# Side-chain substitutions in a minibinder for an Acinetobacter enzyme

The target was an Acinetobacter glyoxalase superfamily enzyme, possibly a 3-demethylubiquinone-9 3-methyltransferase.

Target sequence: MTHSIYPCLWFEENAQAAFEWYGSIFPHSHMIETNPYAAKASFSGVPFLGMNGGPTFHPNPSISFMVICESQNEIDHLWNRLIEGGSILMELGQYAWSDYYGWLQDQYGFSWQIHPENLSEIFKQNPRAQAAAFKMKKLVIEDLIHA

Starting binder sequence: SMDPKDMTWKEVEKEHEELKAEVRRLNKIIDEADDPNSPEILAVKATAQKVKKRVVKVLTYLVFNEPKNQ

Computed backbone of the complex, before any changes:
Amino acid sequence: MTHSIYPCLWFEENAQAAFEWYGSIFPHSHMIETNPYAAKASFSGVPFLGMNGGPTFHPNPSISFMVICESQNEIDHLWNRLIEGGSILMELGQYAWSDYYGWLQDQYGFSWQIHPENLSEIFKQNPRAQAAAFKMKKLVIEDLIHA
Amino acid sequence: SMDPKDMTWKEVEKEHEELKAEVRRLNKIIDEADDPNSPEILAVKATAQKVKKRVVKVLTYLVFNEPKNQ
């Protein structure tokens, strides 16, 4: 069965090394294929293609990957690994929409939002949290746009 | 410039390396410019866009048409 959409990431020169690194971080991951110009891998069951295109393009936070974790320990593990050589957009911690959420840009420039599975259930079960999360999302977006 | 399918594999690989080096050079000129809107820098930006479009074409060919080894 083919997926209808999958991400393709632009790297300056070493998509294979990057995908080996992601594979050491995300569970249930494996390299599928590599050549000097590209790498293909599965990370937690999602296929990714990486292309070695030099300094032609650079990623930015306008696109990010949402990573759903089952525990705080899993979030801590992924955060501590993905932040190596990267930078923080929103510090890992508690927000109106999540008990444990963070947003980072990794060493290759790709952006990741890491959070527990219960994000949407918090919204459904707590109307005050829904209202607060809506207000916080608006403020975070405005901060990113105007930064 | 020639369509990559009408070039040898080694020629496409060589062009790709040359294009990446040219983008790096042009980016540096743009990044270090005192006046980003001078006629000289606008011309460099236009050249950079053309080179970047060629990178996309050449790289896409290399990614999807690599000769397979057994």

All structures and binding outcomes described here were computed, not measured.

## Trial 1

The binder substitutions L59->F and E66->V, both in helix 2, scored below the starting design, which remained the template, the best design so far. Both new side chains reached target Y37, but the hydrogen bond from position 66 to target N35 disappeared, and binder V55 lost its packing against target W10. Either substitution could have been responsible.

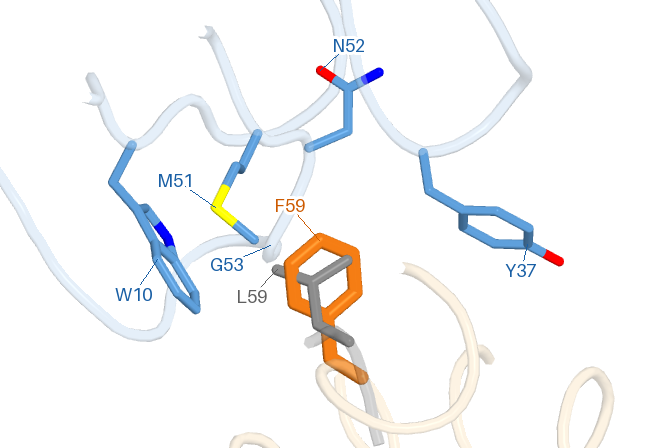
L59->F beside target W10, Y37 and M51, with the old side chain gray, the new one orange and target residues blue. In every panel, a dashed line is a polar contact in that particular model; a bond that most other predictions lack is treated as absent in the text.

## Trial 2

With V55->L and T60->W in helix 2, predicted affinity fell sharply. V55 had rested against target W10 and T56, whereas leucine only grazed target G53 and T56. The tryptophan gained packing against target M51. Poor leucine fit or excess tryptophan bulk might explain the fall.

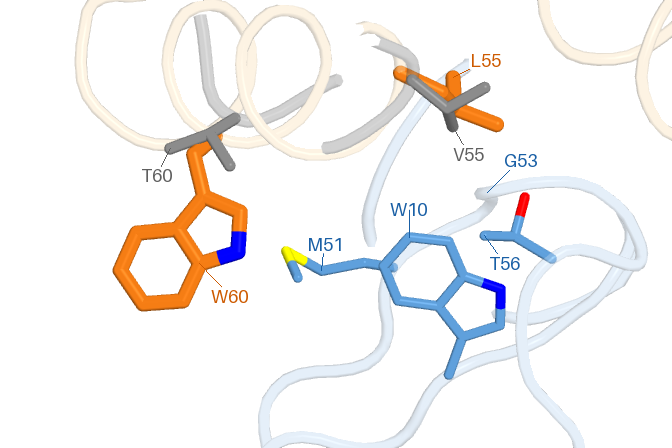
V55->L and T60->W with target W10, M51, G53 and T56.

## Trial 3

K52->F in helix 2 was predicted to bind worse than the template. Both side chains lay against target T56, while binder K20 shifted from target G53 to P55. These small differences did not clearly explain the result.

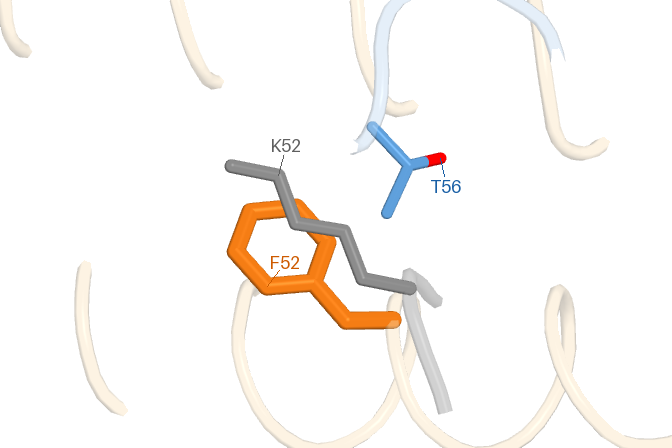
K52->F next to target T56.

## Trial 4

E66->K left predicted affinity about the same, and the template was retained. Glutamate had packed against and hydrogen-bonded to target N35, while lysine found no lasting partner. That bond was apparently worth little, although new packing between binder F64 and target L49 may have compensated.

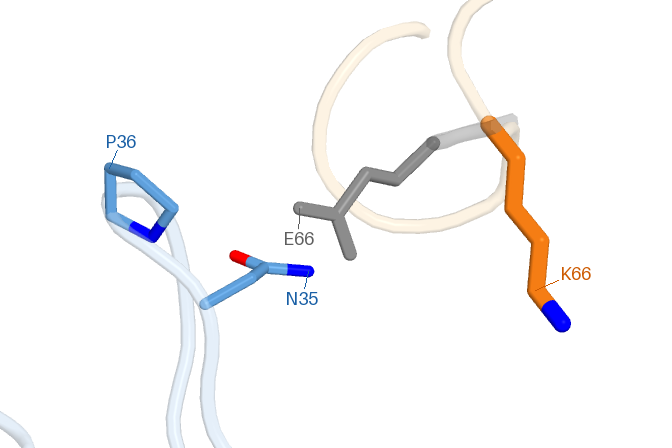
E66->K near target N35 and P36.

## Trial 5

Together, L62->F and E66->S in helix 2 scored below the template. Phenylalanine met target Y37 as leucine had, but binder V63 lost contact with that ring. Serine preserved the hydrogen bond to target N35 without the accompanying packing. Either loss could have mattered.

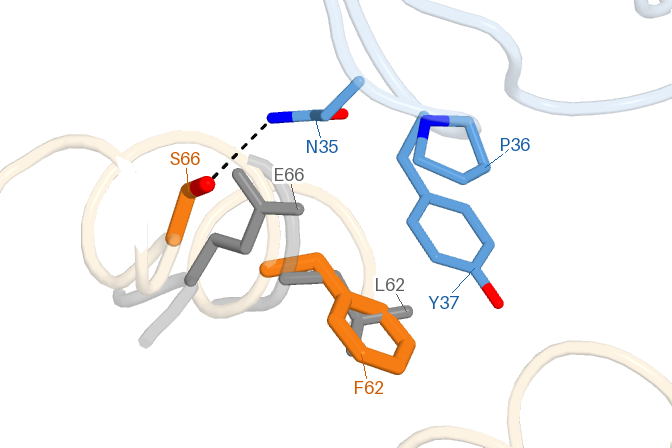
L62->F and E66->S with target N35, P36 and Y37.

## Trial 6

Predicted affinity rose with E66->Y, and this design became the template. Tyrosine gave up the hydrogen bond to target N35 but lay across target N35, P36 and Y37, and binder L59 also gained contact with Y37. Aromatic rings pack well against proline and other aromatics, so the broader contact probably outweighed the lost bond.

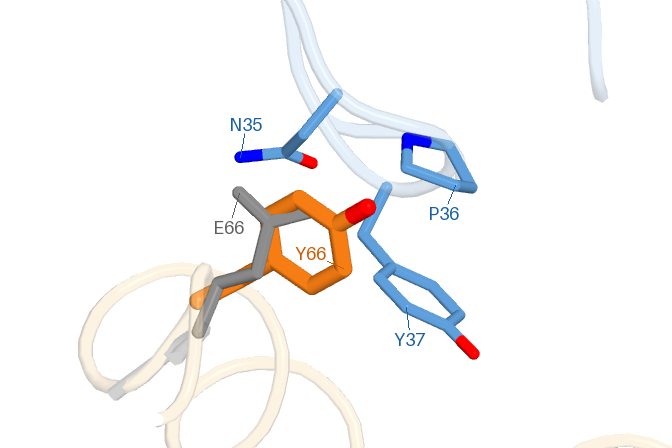
E66->Y beside target N35, P36 and Y37.

## Trial 7

K20->Q in helix 1 was predicted to bind worse than the new template. Lysine had stretched along target G53 and G54, and glutamine replaced that packing with a hydrogen bond to the G54 backbone. Glycines leave the main chain exposed, and lysine's long hydrocarbon stem may have covered it better.

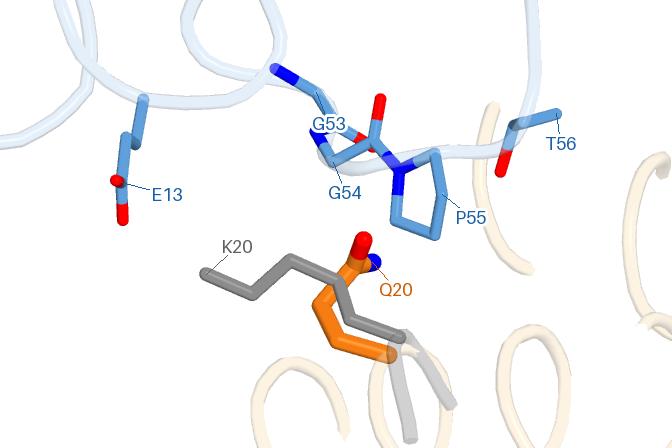
K20->Q with target G53, G54, P55 and T56.

## Trial 8

V23->I in helix 1 scored about level with the template and was not kept. Both residues sat against target P55, so the extra carbon seemed to find nothing useful to bury.

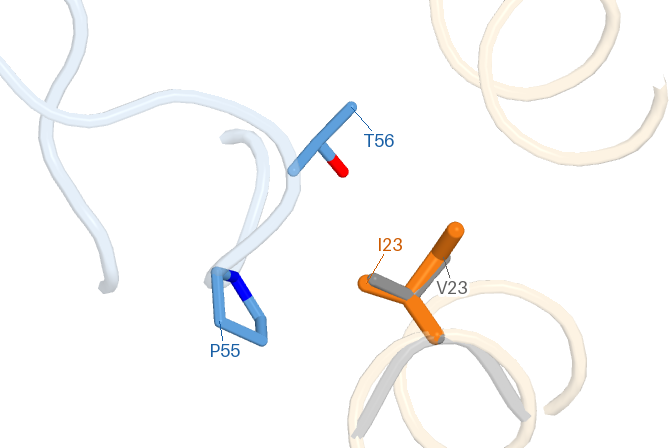
V23->I near target P55 and T56.

## Trial 9

Combining H16->F in helix 1 with Y66->K left predicted affinity essentially unchanged, and neither was adopted. Histidine had only brushed the target, whereas phenylalanine packed against target Y37 and G53. Lysine surrendered the tyrosine's contacts with target N35, P36 and Y37. Given trials 4 and 6, a gain at position 16 plausibly offset a loss at 66.

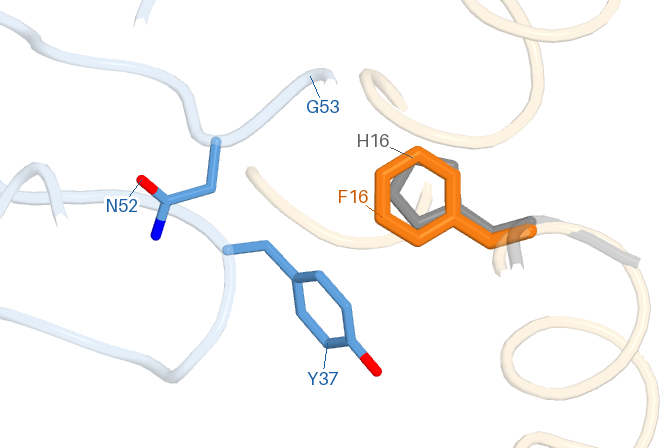
H16->F with target Y37, N52 and G53.

## Trial 10

Predicted affinity was lower with N27->Y in helix 1 and L62->F. The hydrogen bond from position 27 moved from the backbone of target P55 to that of T56, where tyrosine also packed. F62 stayed against target Y37, but binder E13 and L59 lost their packing there. The two effects could not be separated.

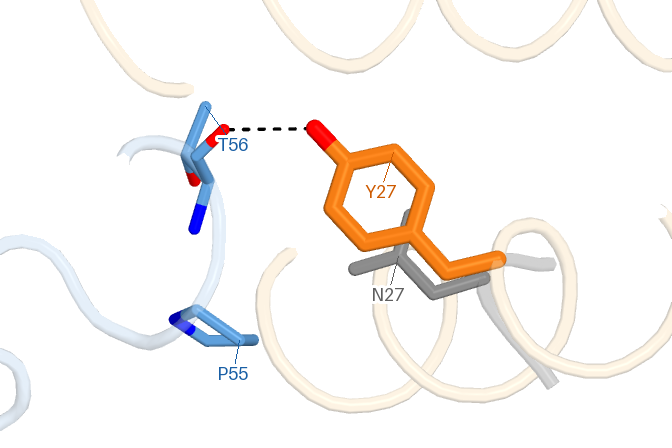
N27->Y beside target P55 and T56.

## Trial 11

The helix 2 pair L59->F and V63->S scored far below the template. Phenylalanine kept leucine's partners, but serine lost valine's packing against target Y37, A38 and M51. A small polar side chain probably suited this nonpolar patch poorly. As in trial 1, binder V55 also lost target W10, so F59 may have shared the blame.

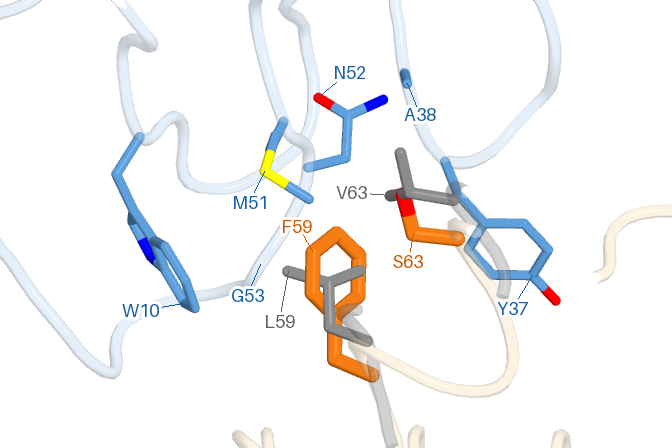
L59->F and V63->S with target W10, Y37, A38 and M51.

## Trial 12

V23->A with F64->S in helix 2 was predicted to bind about as well as the template, which stayed in place. Alanine only skimmed target P55, and serine lost phenylalanine's faint contact with target L49. Neither original side chain appeared essential.

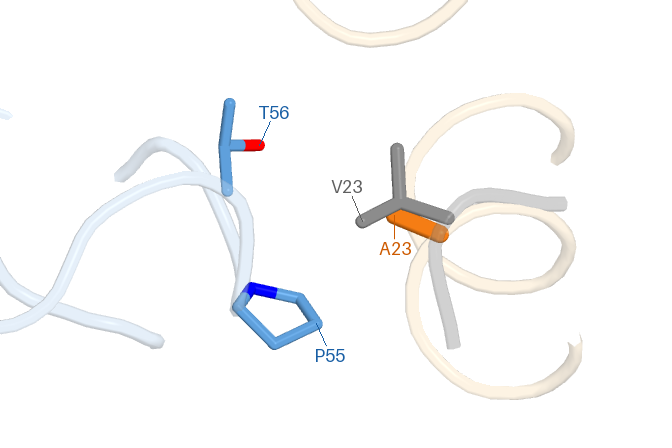
V23->A near target P55 and T56.

## Trial 13

With E13->Y in helix 1 and V63->I, predicted affinity fell. Glutamate had hydrogen-bonded to and packed against target Y37, which the new tyrosine hardly reached. I63 kept valine's partners and added a hydrogen bond from its backbone to target N35. The loss at position 13 was a plausible cause, though isoleucine's bulk could not be excluded.

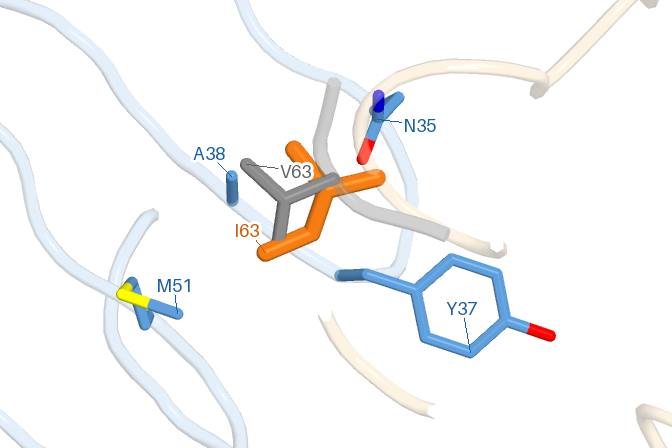
V63->I with target N35, Y37, A38 and M51.

## Trial 14

The design carrying L59->M and L62->F was predicted to bind worse. Methionine retained target W10, M51, N52 and G53 but lost Y37. Binder V63 lost that ring too, while F62 held it. As in trials 5 and 10, the larger residue at 62 may have displaced its neighbours from target Y37.

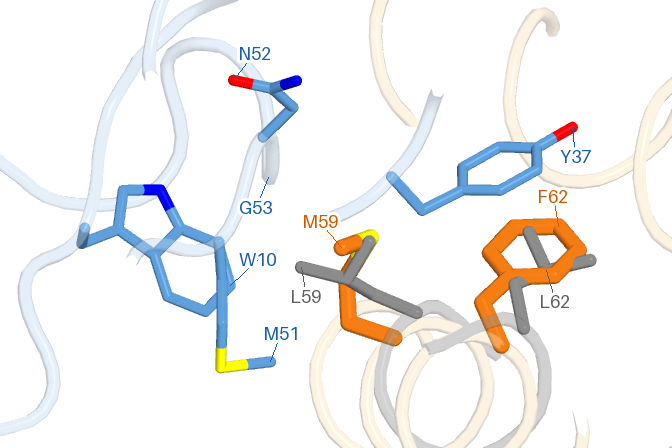
L59->M and L62->F with target W10, Y37, M51, N52 and G53.

## Trial 15

R24->Q in helix 1 made little difference to predicted affinity and was not carried forward. Glutamine preserved the packing against target P55 but lost the salt bridge to target E12. That ion pair apparently contributed little, as is common where water competes for the charges.

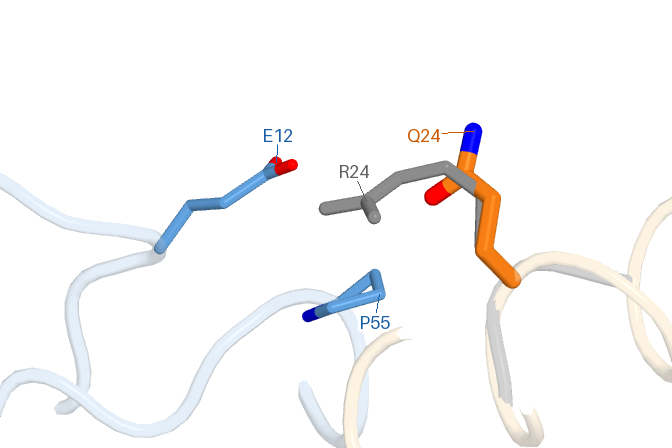
R24->Q beside target E12 and P55.

## Trial 16

H16->F with P67->E in helix 2 scored above the template and replaced it. Phenylalanine again turned a glancing contact into packing against target Y37 and G53, this time with binder Y66 present. Proline had made no stable contact, and glutamate sat near the like-charged target E33, an unlikely source of attraction. This was consistent with a contribution from F16, although neither substitution was tested alone.

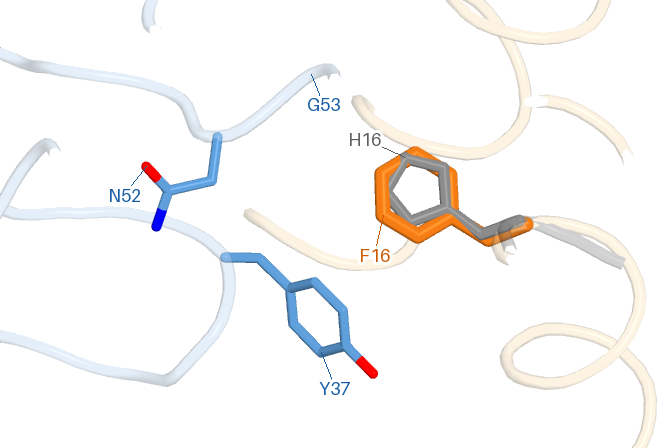
H16->F beside target Y37, N52 and G53.

## Trial 17

Predicted affinity was far lower with K52->E and L62->F. Glutamate kept lysine's contact with target T56 and added target F57, while position 62 still met target Y37. The contacts did not explain so large a drop, and the charge reversal, the larger ring or both could have caused it.

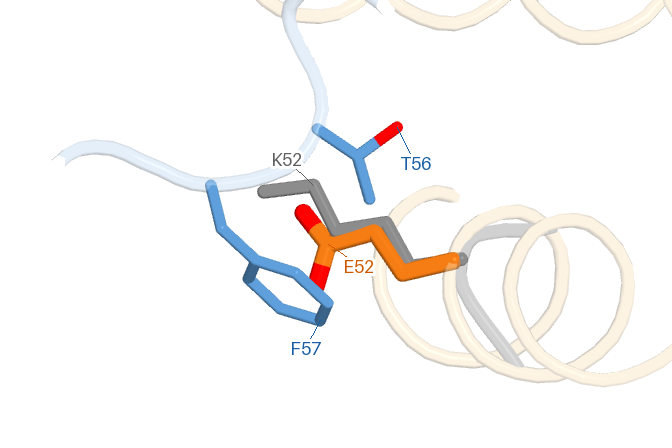
K52->E with target T56 and F57.

## Trial 18

E13->Q with F64->E was predicted to bind better, and both entered the template. Glutamine kept the hydrogen bond to target Y37, and E64 lost phenylalanine's slight contact with target L49. Elsewhere, binder W9 gained target Y37 and binder K20 regained target G53, while binder V63 lost target M51. A neutral amide may be easier to bury beside a tyrosine than a charge, but neither substitution could be credited alone.

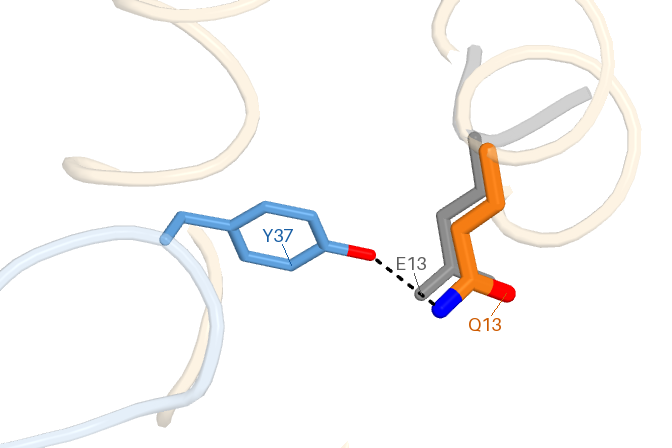
E13->Q next to target Y37.

## The final design

The best design came from trial 18 and scored far above the start, with a confidently predicted interface. It carried E13->Q, H16->F, F64->E, E66->Y and P67->E.

Final binder sequence: SMDPKDMTWKEVQKEFEELKAEVRRLNKIIDEADDPNSPEILAVKATAQKVKKRVVKVLTYLVENYEKNQ

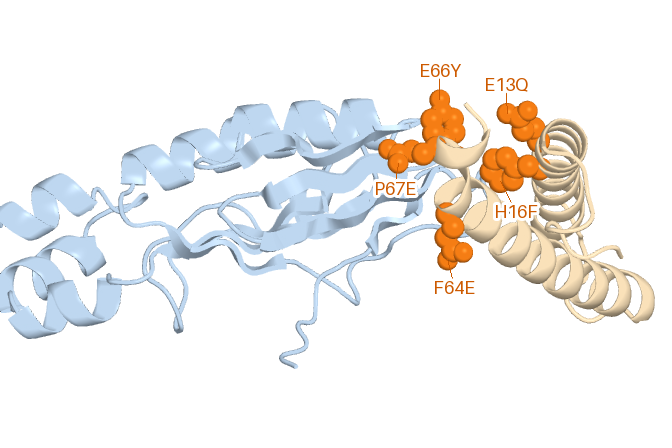
The final complex, with the target pale blue, the binder pale orange and side chains that differ from the start as orange spheres.

## What this target wants from a binder

The predictions favored surrounding target Y37, which met binder W9, Q13, F16, L59, L62, V63 and Y66. The clearest evidence supported tyrosine at 66, spanning target N35 to Y37. Phenylalanine at 16 and a hydrogen-bonding glutamine at 13 were favored only as members of pairs.

Along helix 2, the predictions favored keeping the aliphatic V55, L59, L62 and V63 against the target surface around W10 and Y37. Every trial that altered one scored lower, though each involved two substitutions. They also favored lysine at binder positions 20 and 52, along the target loop from G53 to T56, and more tentatively N27, bonded to that loop's backbone. Binder positions 23, 24 and 64 appeared tolerant.

The predictions argued against replacing either lysine and, less directly, against phenylalanine at 59 or 62 and serine at 63. Nor did they favor giving up packing for a hydrogen bond: that exchange lowered predicted affinity at position 20, and the reverse exchange raised it at 66.